# Design review: a minibinder against a DUF4625 domain-containing protein

The target was a DUF4625 domain-containing protein.

Target sequence: MRKKLLLSTAFALTLFTFSCSSDNENIDTEYPVIDISGADAFPIQCSEITRGQKLIFKARFTDNAALGSYSLDIHHNFDHHTHSTEVSNCSTDANKQAVKPLLYLKSVNIPEGLKSYDAVQEIDIPVHIDPGDYHFLIKLTDKEGWQSLKGLSIKIK

Starting binder sequence: GKKLEIEIDFNGIEQEFEYDFDFEDYDYPFLMELEDDDDDDDNYKIPITLPKDDGDPIVEVEGEGGPEVDIEIDGDEVEVESDNLDLKVKIED

Computed backbone of the complex, before any changes:
Amino acid sequence: MRKKLLLSTAFALTLFTFSCSSDNENIDTEYPVIDISGADAFPIQCSEITRGQKLIFKARFTDNAALGSYSLDIHHNFDHHTHSTEVSNCSTDANKQAVKPLLYLKSVNIPEGLKSYDAVQEIDIPVHIDPGDYHFLIKLTDKEGWQSLKGLSIKIK
Amino acid sequence: GKKLEIEIDFNGIEQEFEYDFDFEDYDYPFLMELEDDDDDDDNYKIPITLPKDDGDPIVEVEGEGGPEVDIEIDGDEVEVESDNLDLKVKIED
């Protein structure tokens, strides 16, 4: 007596091989580098800026392939929350309530094809903002979309 | 706290930003600048006021004699669009 077990088992084997081979041979493990070790780099940790003056940002960026863009971000830290990207031994002001804090973002496209770039930016610090403790965040993105962050504690007087 | 989400397509370069802010009792002035270091003609300054309450953001676009921009505000979302810029700013919670 012959049972009618059809050869349907071929479908299961085909699905097995599909899921095993789709891993990640193209992972780029090289993040771009933010270098603020230069003598003219600014801001650095614990830098001070005065309201109504220009902050002259300087840093060096490198990547093993190509740079894409960078951003500079300034926002208040008046309650002194701990952030995982922040390392600080700076003198801090007493906690306070914000009234008119600065929030600033500048995004800059880097010229195409560069592996090295000396960034210089002038940021006008408004006169009519709250003084106090702020974060300065540098975000650097390479052409492949990989990002590096550097966070600084600064004081705006 | 509030979340600020920003999506930018500027001169063909796409970027995303997300901020988790602890601001509660003040209108938050926010200045955004977009620059292409190859060409000074395509720079934007975009002052935004993020309201403390459920009000609409106040958005201006300051520029040199660059392309005209379209600004659309729909509740907690801002869109700014021109020939070389597609910007979305969204405020959540």
């Amino acid at each position: 007596m012959r049972k009618k077990l059809l050869l349907s088992t071929a479908f299961a084997l085909t699905l097995f091989t599909f899921s095993c081979s789709s891993d990640n041979e193209n992972i780029d493990t090289e993040y771009p580098v933010i270098d603020i070790s230069g003598a003219d780099a600014f801001p650095i940790q614990c830098s001070e800026i005065t309201r109504g003056q220009k902050l002259i940002f300087k840093a060096r960026f490198t990547d093993n392939a190509a740079l894409g863009s960078y951003s500079l971000d300034i926002h208040h830290n008046f309650d002194h929350h701990t952030h995982s990207t922040e390392v600080s031994n700076c003198s801090t002001d007493a906690n306070k309530q914000a009234v008119k804090p600065l929030l600033y973002l500048k995004s800059v496209n880097i010229p195409e094809g560069l592996k090295s770039y000396d960034a210089v930016q002038e940021i006008d610090i408004p006169v009519h903002i709250d003084p106090g403790d702020y974060h300065f965040l540098i975000k650097l993105t390479d052409k492949e979309g990989w990002q590096s962050l550097k966070g600084l504690s600064i004081k705006i007087k | 706290g509030k979340k600020l989400e920003i999506e930018i397509d500027f001169n063909g370069i796409e970027q995303e930003f997300e901020y988790d802010f602890d601001f509660e009792d003040y209108d938050y002035p926010f200045l955004m600048e977009l620059e292409d270091d190859d060409d000074d003609d395509d720079n934007y300054k975009i002052p935004i006021t993020l309201p403390k309450d459920d009000g609409d953001p106040i958005v201006e676009v300051e520029g040199e004699g660059g392309p005209e921009v379209d600004i659309e505000i729909d509740g907690d979302e801002v869109e700014v669009e021109s020939d070389n810029l597609d910007l979305k700013v969204k405020i959540e919670d």

All structures and outcomes here were computed predictions, untested by experiment.

## Round 1: alanine in place of Asp22

The binder's loop residue Asp22 lay near another negative charge, the target's Asp79. With alanine, predicted binding was essentially unchanged, and the starting design remained the baseline. Ala22 made no consistent contact, and any repulsion it relieved was probably minor.

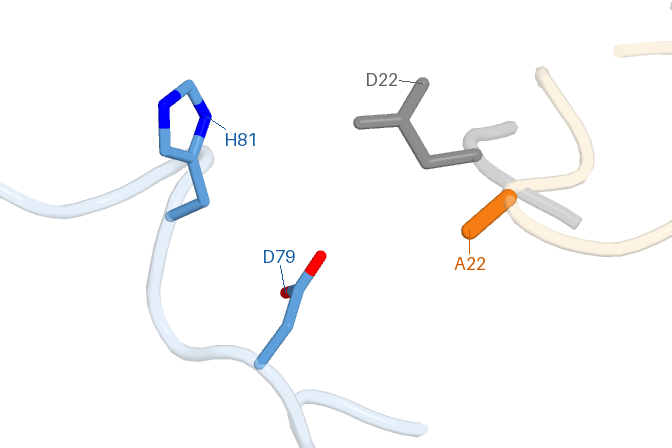
Alanine (orange) in place of binder Asp22 (gray), with target Asp79 and His81 (blue). The close-ups each come from a single predicted structure, whose polar contacts are dashed; the text goes by what most predictions agree on, which may be fewer bonds.

## Round 2: alanine in place of Gln15, leucine in place of Glu16, methionine in place of Phe30

On the binder's second strand, Gln15 hydrogen-bonded to target Ser69 and Ser107, and Glu16 made a backbone hydrogen bond to target Lys139. On its third strand, Phe30 lay against target Leu103, Tyr104 and Leu105. The triple mutant was a far poorer predicted binder. It could not be placed reliably on the target; lost polar bonds or packing may have contributed, but no mutation was isolated.

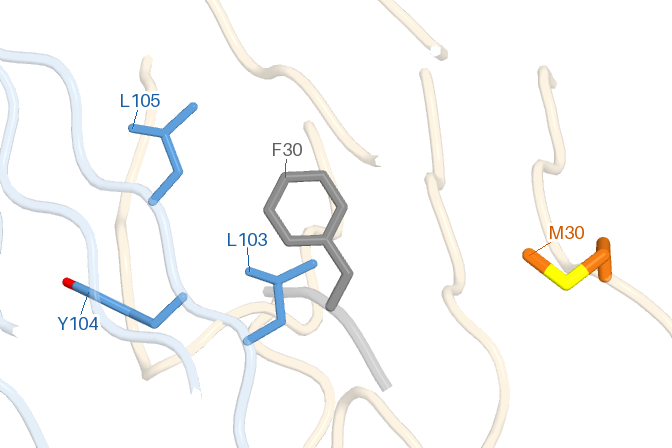
Methionine in place of binder Phe30, overlaid on the baseline pose, with target Leu103, Tyr104 and Leu105.

## Round 3: phenylalanine in place of Ile13

Ile13, on the binder's second strand, rested against target Asn109. The calculation strongly disfavored phenylalanine. No dependable complex emerged, perhaps because the ring was too bulky or supported the strand less well than the β-branched isoleucine.

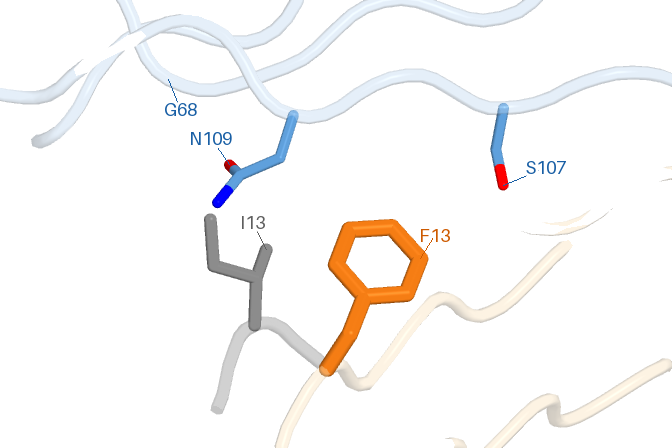
Phenylalanine in place of binder Ile13, with target Gly68, Ser107 and Asn109.

## Round 4: aspartate in place of Glu33

Glu33, on the binder's third strand, paired its backbone with target Leu105 and Ser107. It also lay along target Tyr104 and Lys106, forming a hydrogen bond and a salt bridge, respectively. Aspartate was predicted to impair binding severely, leaving the binding mode uncertain. Since the charge was conserved, glutamate's longer reach or greater compatibility with a strand probably mattered.

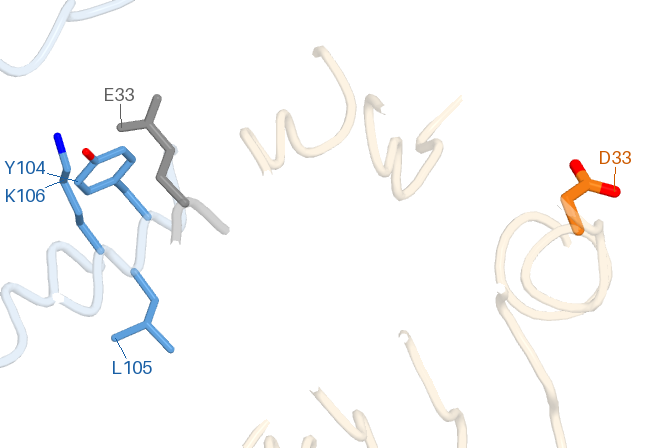
Aspartate in place of binder Glu33, overlaid on the baseline pose, with target Tyr104, Leu105 and Lys106.

## Round 5: glutamine in place of Leu34

The binder's third-strand Leu34 only grazed target Ser107. Predicted binding was greatly reduced with glutamine, and no convincing arrangement was found. So faint a contact did not explain the loss; leucine may instead have supported the binder's own fold.

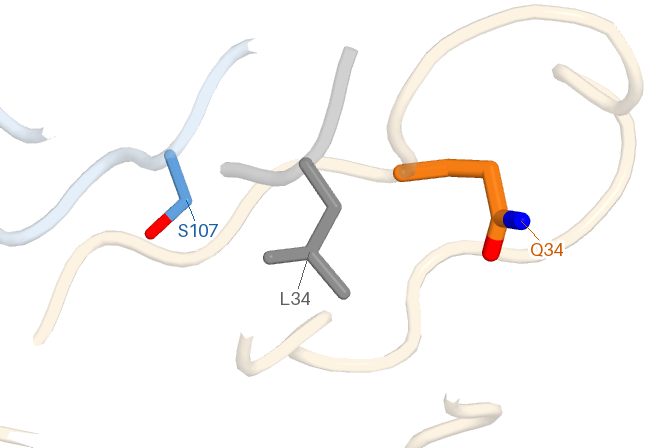
Glutamine in place of binder Leu34, with target Ser107.

## Round 6: isoleucine in place of Leu31

Leu31, on the binder's third strand, paired its backbone with target Leu103 and Leu105 and touched target Tyr104. Isoleucine was predicted to improve binding and entered the baseline. It kept the same contacts, while binder Tyr28 gained contact with target Lys100, and binder Met32 with target Leu105. β-branched residues favor extended backbones, so isoleucine plausibly steadied the paired strand.

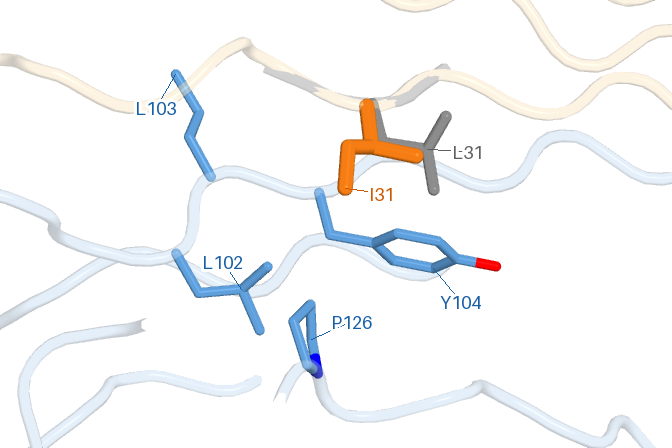
Isoleucine in place of binder Leu31, with target Leu102, Leu103, Tyr104 and Pro126.

## Round 7: valine in place of Phe30

The binder's Phe30 covered target Leu103, Tyr104 and Leu105. Valine left predicted binding about the same and was not retained. Of those three residues it reached only Leu103, suggesting that the ring's broader coverage was dispensable.

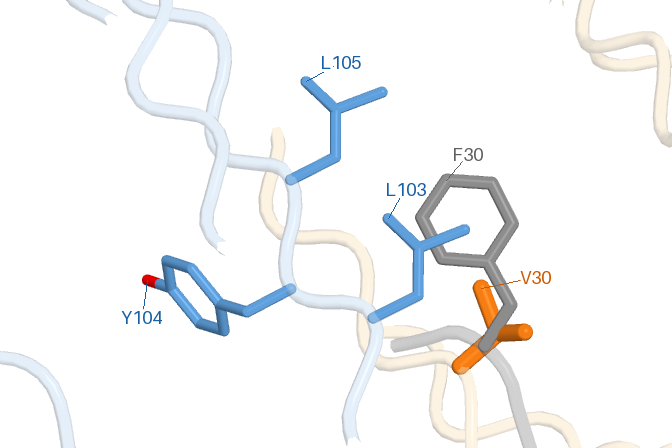
Valine in place of binder Phe30, with target Leu103, Tyr104 and Leu105.

## Round 8: glutamate in place of Gln15

In this baseline, binder Gln15 hydrogen-bonded to target Ser107. Glutamate was expected to reduce affinity. The bond survived, although binder Tyr28 lost target Lys100 and binder Tyr26 gained target Val99. These contacts offered no clear explanation; partly burying a charge may have cost more than burying an amide.

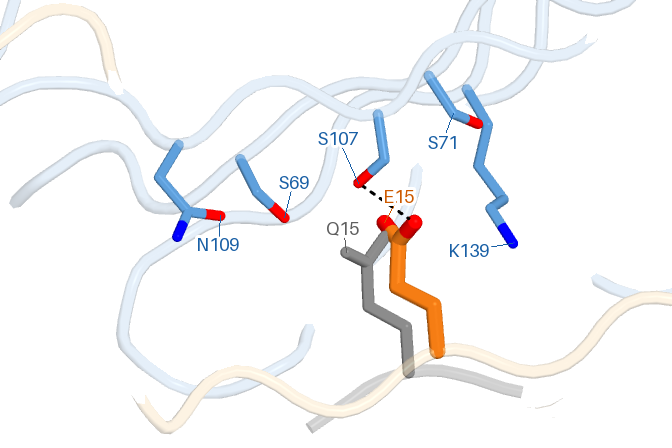
Glutamate in place of binder Gln15, with target Ser69, Ser71, Ser107, Asn109 and Lys139.

## Round 9: tryptophan in place of Phe17, isoleucine in place of Phe30, leucine in place of Met32

All three binder residues touched target Leu105. Phe17, on the second strand, also met target Ser71 and Lys139, and Phe30 met target Leu103 and Tyr104. The combination was a better predicted binder and became the baseline.

Trp17 lay against target Leu105 and Ser107, Ile30 against target Leu103, and Leu32 against target Leu105. Binder Tyr19 also reached that leucine, and binder Gln15 switched a hydrogen bond from target Ser107 to Lys139. A better hydrophobic fit around Leu105 was a plausible cause, though no single mutation could be credited.

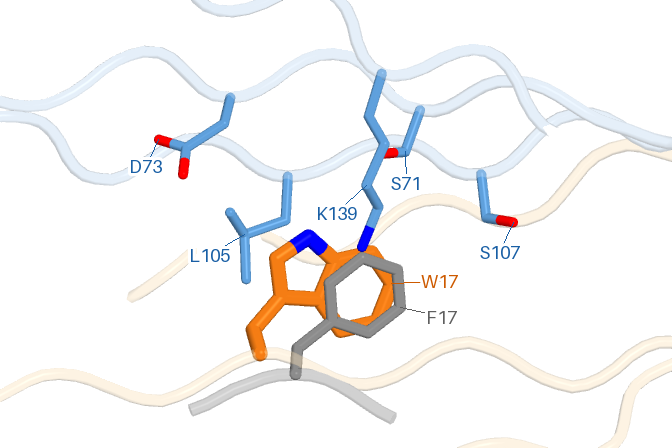
Tryptophan in place of binder Phe17, with target Ser71, Asp73, Leu105, Ser107 and Lys139.

## Round 10: asparagine in place of Asp25, valine in place of Leu32, lysine in place of Glu33

The binder's loop residue Asp25 brushed the target loop around Val99, Leu32 touched target Leu105, and Glu33 bonded to target Tyr104 and Lys106. Together, the mutations sharply reduced predicted binding. Asn25 stayed peripheral and Val32 still met Leu105. Lys33 kept the backbone pairing but lost the Tyr104 hydrogen bond and the salt bridge. A positive charge beside target Lys106 was the likeliest cause, consistent with this position's sensitivity in round 4, but was not tested alone.

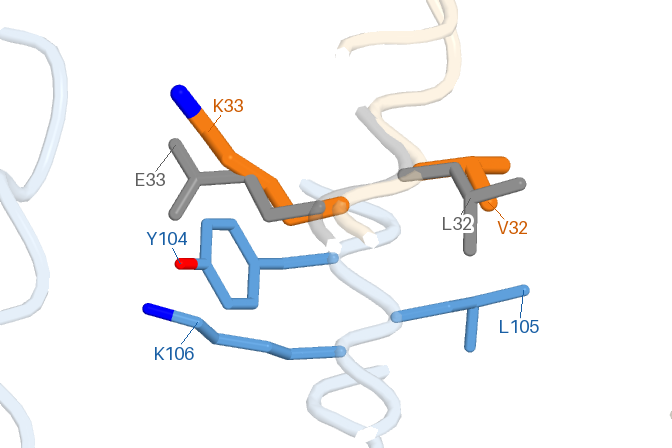
Lysine in place of binder Glu33 and valine in place of Leu32, with target Tyr104, Leu105 and Lys106.

## Round 11: lysine in place of Glu35

The binder's third-strand Glu35 formed a salt bridge with target Lys106, touched target Val108 and paired with the backbone of target Ser107 and Asn109. The calculation was largely indifferent to lysine, so the baseline stood. Lys35 lost the salt bridge and the Val108 contact but kept the pairing, suggesting that backbone mattered more than charge here.

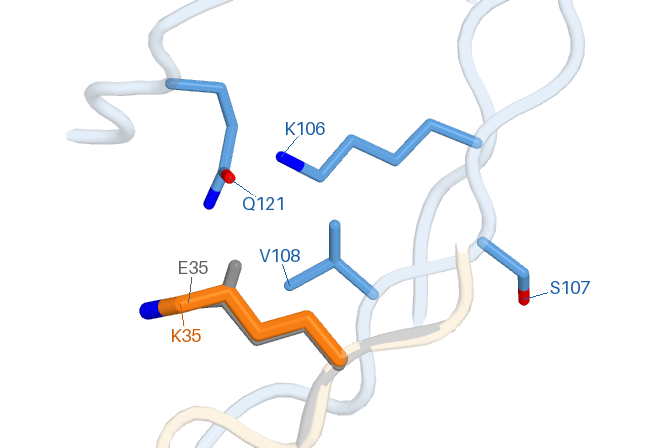
Lysine in place of binder Glu35, with target Lys106, Ser107, Val108 and Gln121.

## Round 12: leucine in place of Phe10

Phe10, on the binder's first strand, leaned on target Asn109 and made a backbone hydrogen bond to it. Predicted binding was about unchanged with leucine, which was not kept. Leu10 preserved only the hydrogen bond, and binder Asp36 added another to Asn109. The ring appeared nonessential.

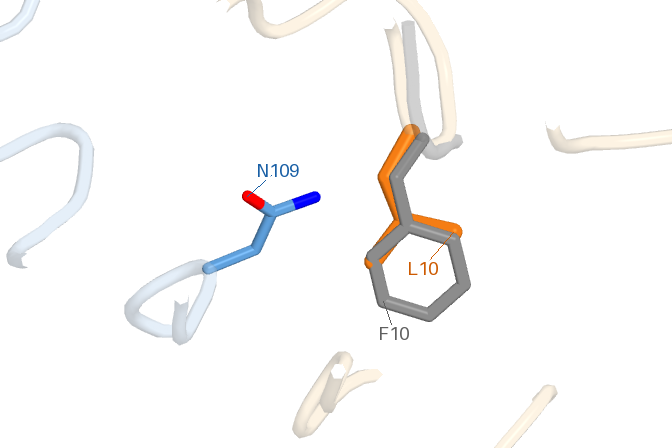
Leucine in place of binder Phe10, with target Asn109.

## Round 13: histidine in place of Phe10, methionine in place of Trp17, tryptophan in place of Ile30

Binder Phe10 contacted target Asn109, Trp17 met target Leu105 and Ser107, and Ile30 met target Leu103. This set was expected to reduce affinity greatly. Without a trustworthy model of the complex, contacts could not explain why; losing the ring at position 17 and crowding position 30 were both possibilities.

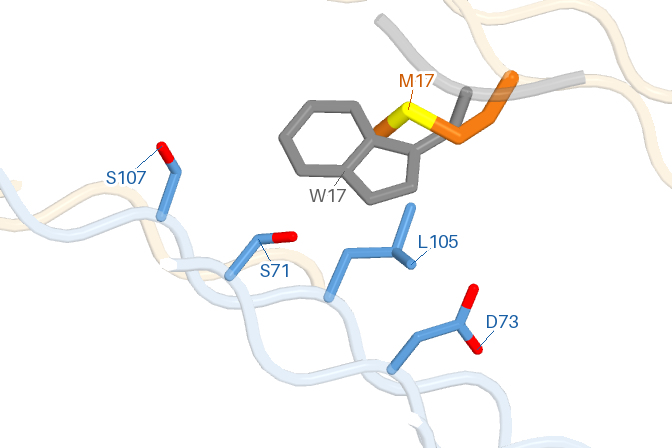
Methionine in place of binder Trp17, with target Ser71, Asp73, Leu105 and Ser107.

## Round 14: isoleucine in place of Leu32

The binder's Leu32 sat against target Leu105. Isoleucine made no appreciable difference to predicted binding, and leucine stayed. Ile32 only skimmed Leu105 and binder Tyr19 lost it, but binder Ile6 gained that contact, perhaps compensating.

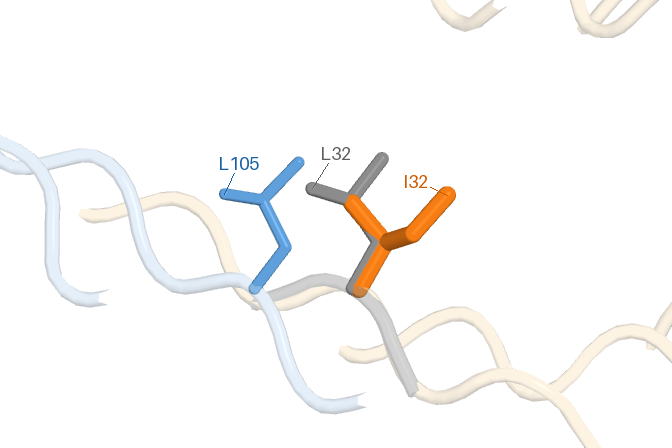
Isoleucine in place of binder Leu32, with target Leu105.

## Round 15: glutamate in place of Phe21, lysine in place of Glu35, glycine in place of Asp53

The binder's second-strand Phe21 and loop residue Asp53 had no persistent target contacts in this baseline, while Glu35 paired with the target strand and bridged to target Lys106. The variant was a comparable predicted binder and was not adopted. Glu21 grazed target His76, Gly53 remained uninvolved, and Lys35 kept only its backbone bonds, again suggesting that this salt bridge was expendable.

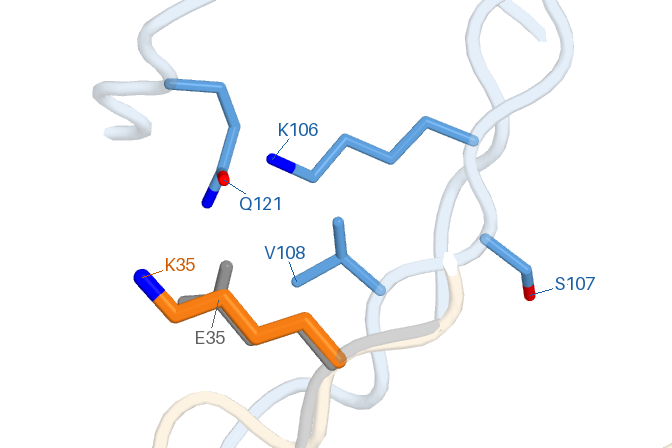
Lysine in place of binder Glu35, with target Lys106, Ser107, Val108 and Gln121.

## Round 16: phenylalanine in place of Trp17, glutamate in place of Asp27, phenylalanine in place of Asp37

Binder Trp17 touched target Leu105 and Ser107. In the binder's loops, Asp27 and Asp37 made backbone bonds to target Val99 and Asn109, respectively, and Asp37 also hydrogen-bonded to target Tyr117. The combination was heavily disfavored by the calculation.

The binder shifted and all three bonds disappeared. Phe17 met target Ser71 and Leu105, Glu27 touched target Lys100, and Phe37 lay on target Val108, Pro111 and Tyr117. Loosened anchors at both ends of the third strand may have been responsible, though the mutations were not separated.

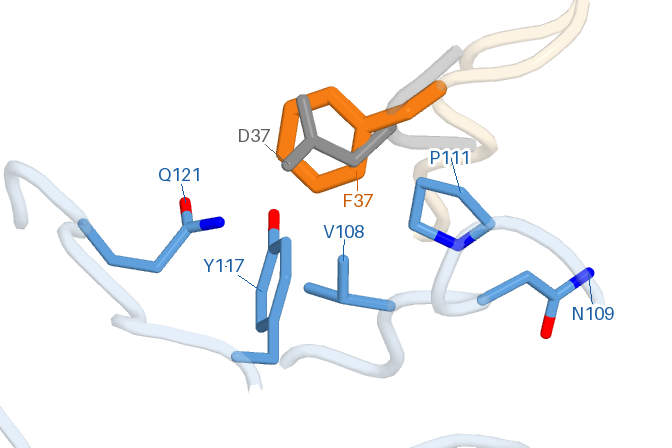
Phenylalanine in place of binder Asp37, with target Val108, Asn109, Pro111 and Tyr117.

## The resulting design and what the target wants

The best design came from round 9 and was a far better predicted binder than the start, with a confidently modelled interface. It carried tryptophan in place of Phe17, isoleucine in place of Phe30 and of Leu31, and leucine in place of Met32.

Final binder sequence: GKKLEIEIDFNGIEQEWEYDFDFEDYDYPIILELEDDDDDDDNYKIPITLPKDDGDPIVEVEGEGGPEVDIEIDGDEVEVESDNLDLKVKIED

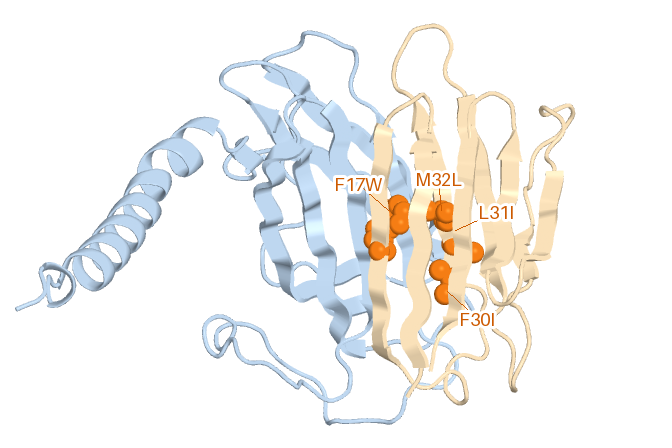
The final complex, with the target pale blue, the binder pale orange and the mutated side chains as orange spheres.

The predictions favored a binder strand paired with target Leu103 through Asn109, using the backbone of binder residues 31, 33, 35 and 37. They preferred isoleucine at position 31 and glutamate at 33, reaching target Tyr104 and Lys106. Over target Leu103 and Leu105, they favored the hydrophobic binder set Trp17, Ile30 and Leu32. Binder Ile13, neutral Gln15 and nonpolar Leu34 each outperformed the replacement tested alone.

The calculation tolerated leucine at binder position 10, alanine at 22, valine at 30, isoleucine at 32 and lysine at 35. It argued against a bulky ring at 13, an acid at 15, a shorter acid at 33 and a polar residue at 34, and, on the weaker evidence of combined mutations, against lysine at 33 or disturbing the loop anchors Asp27 and Asp37.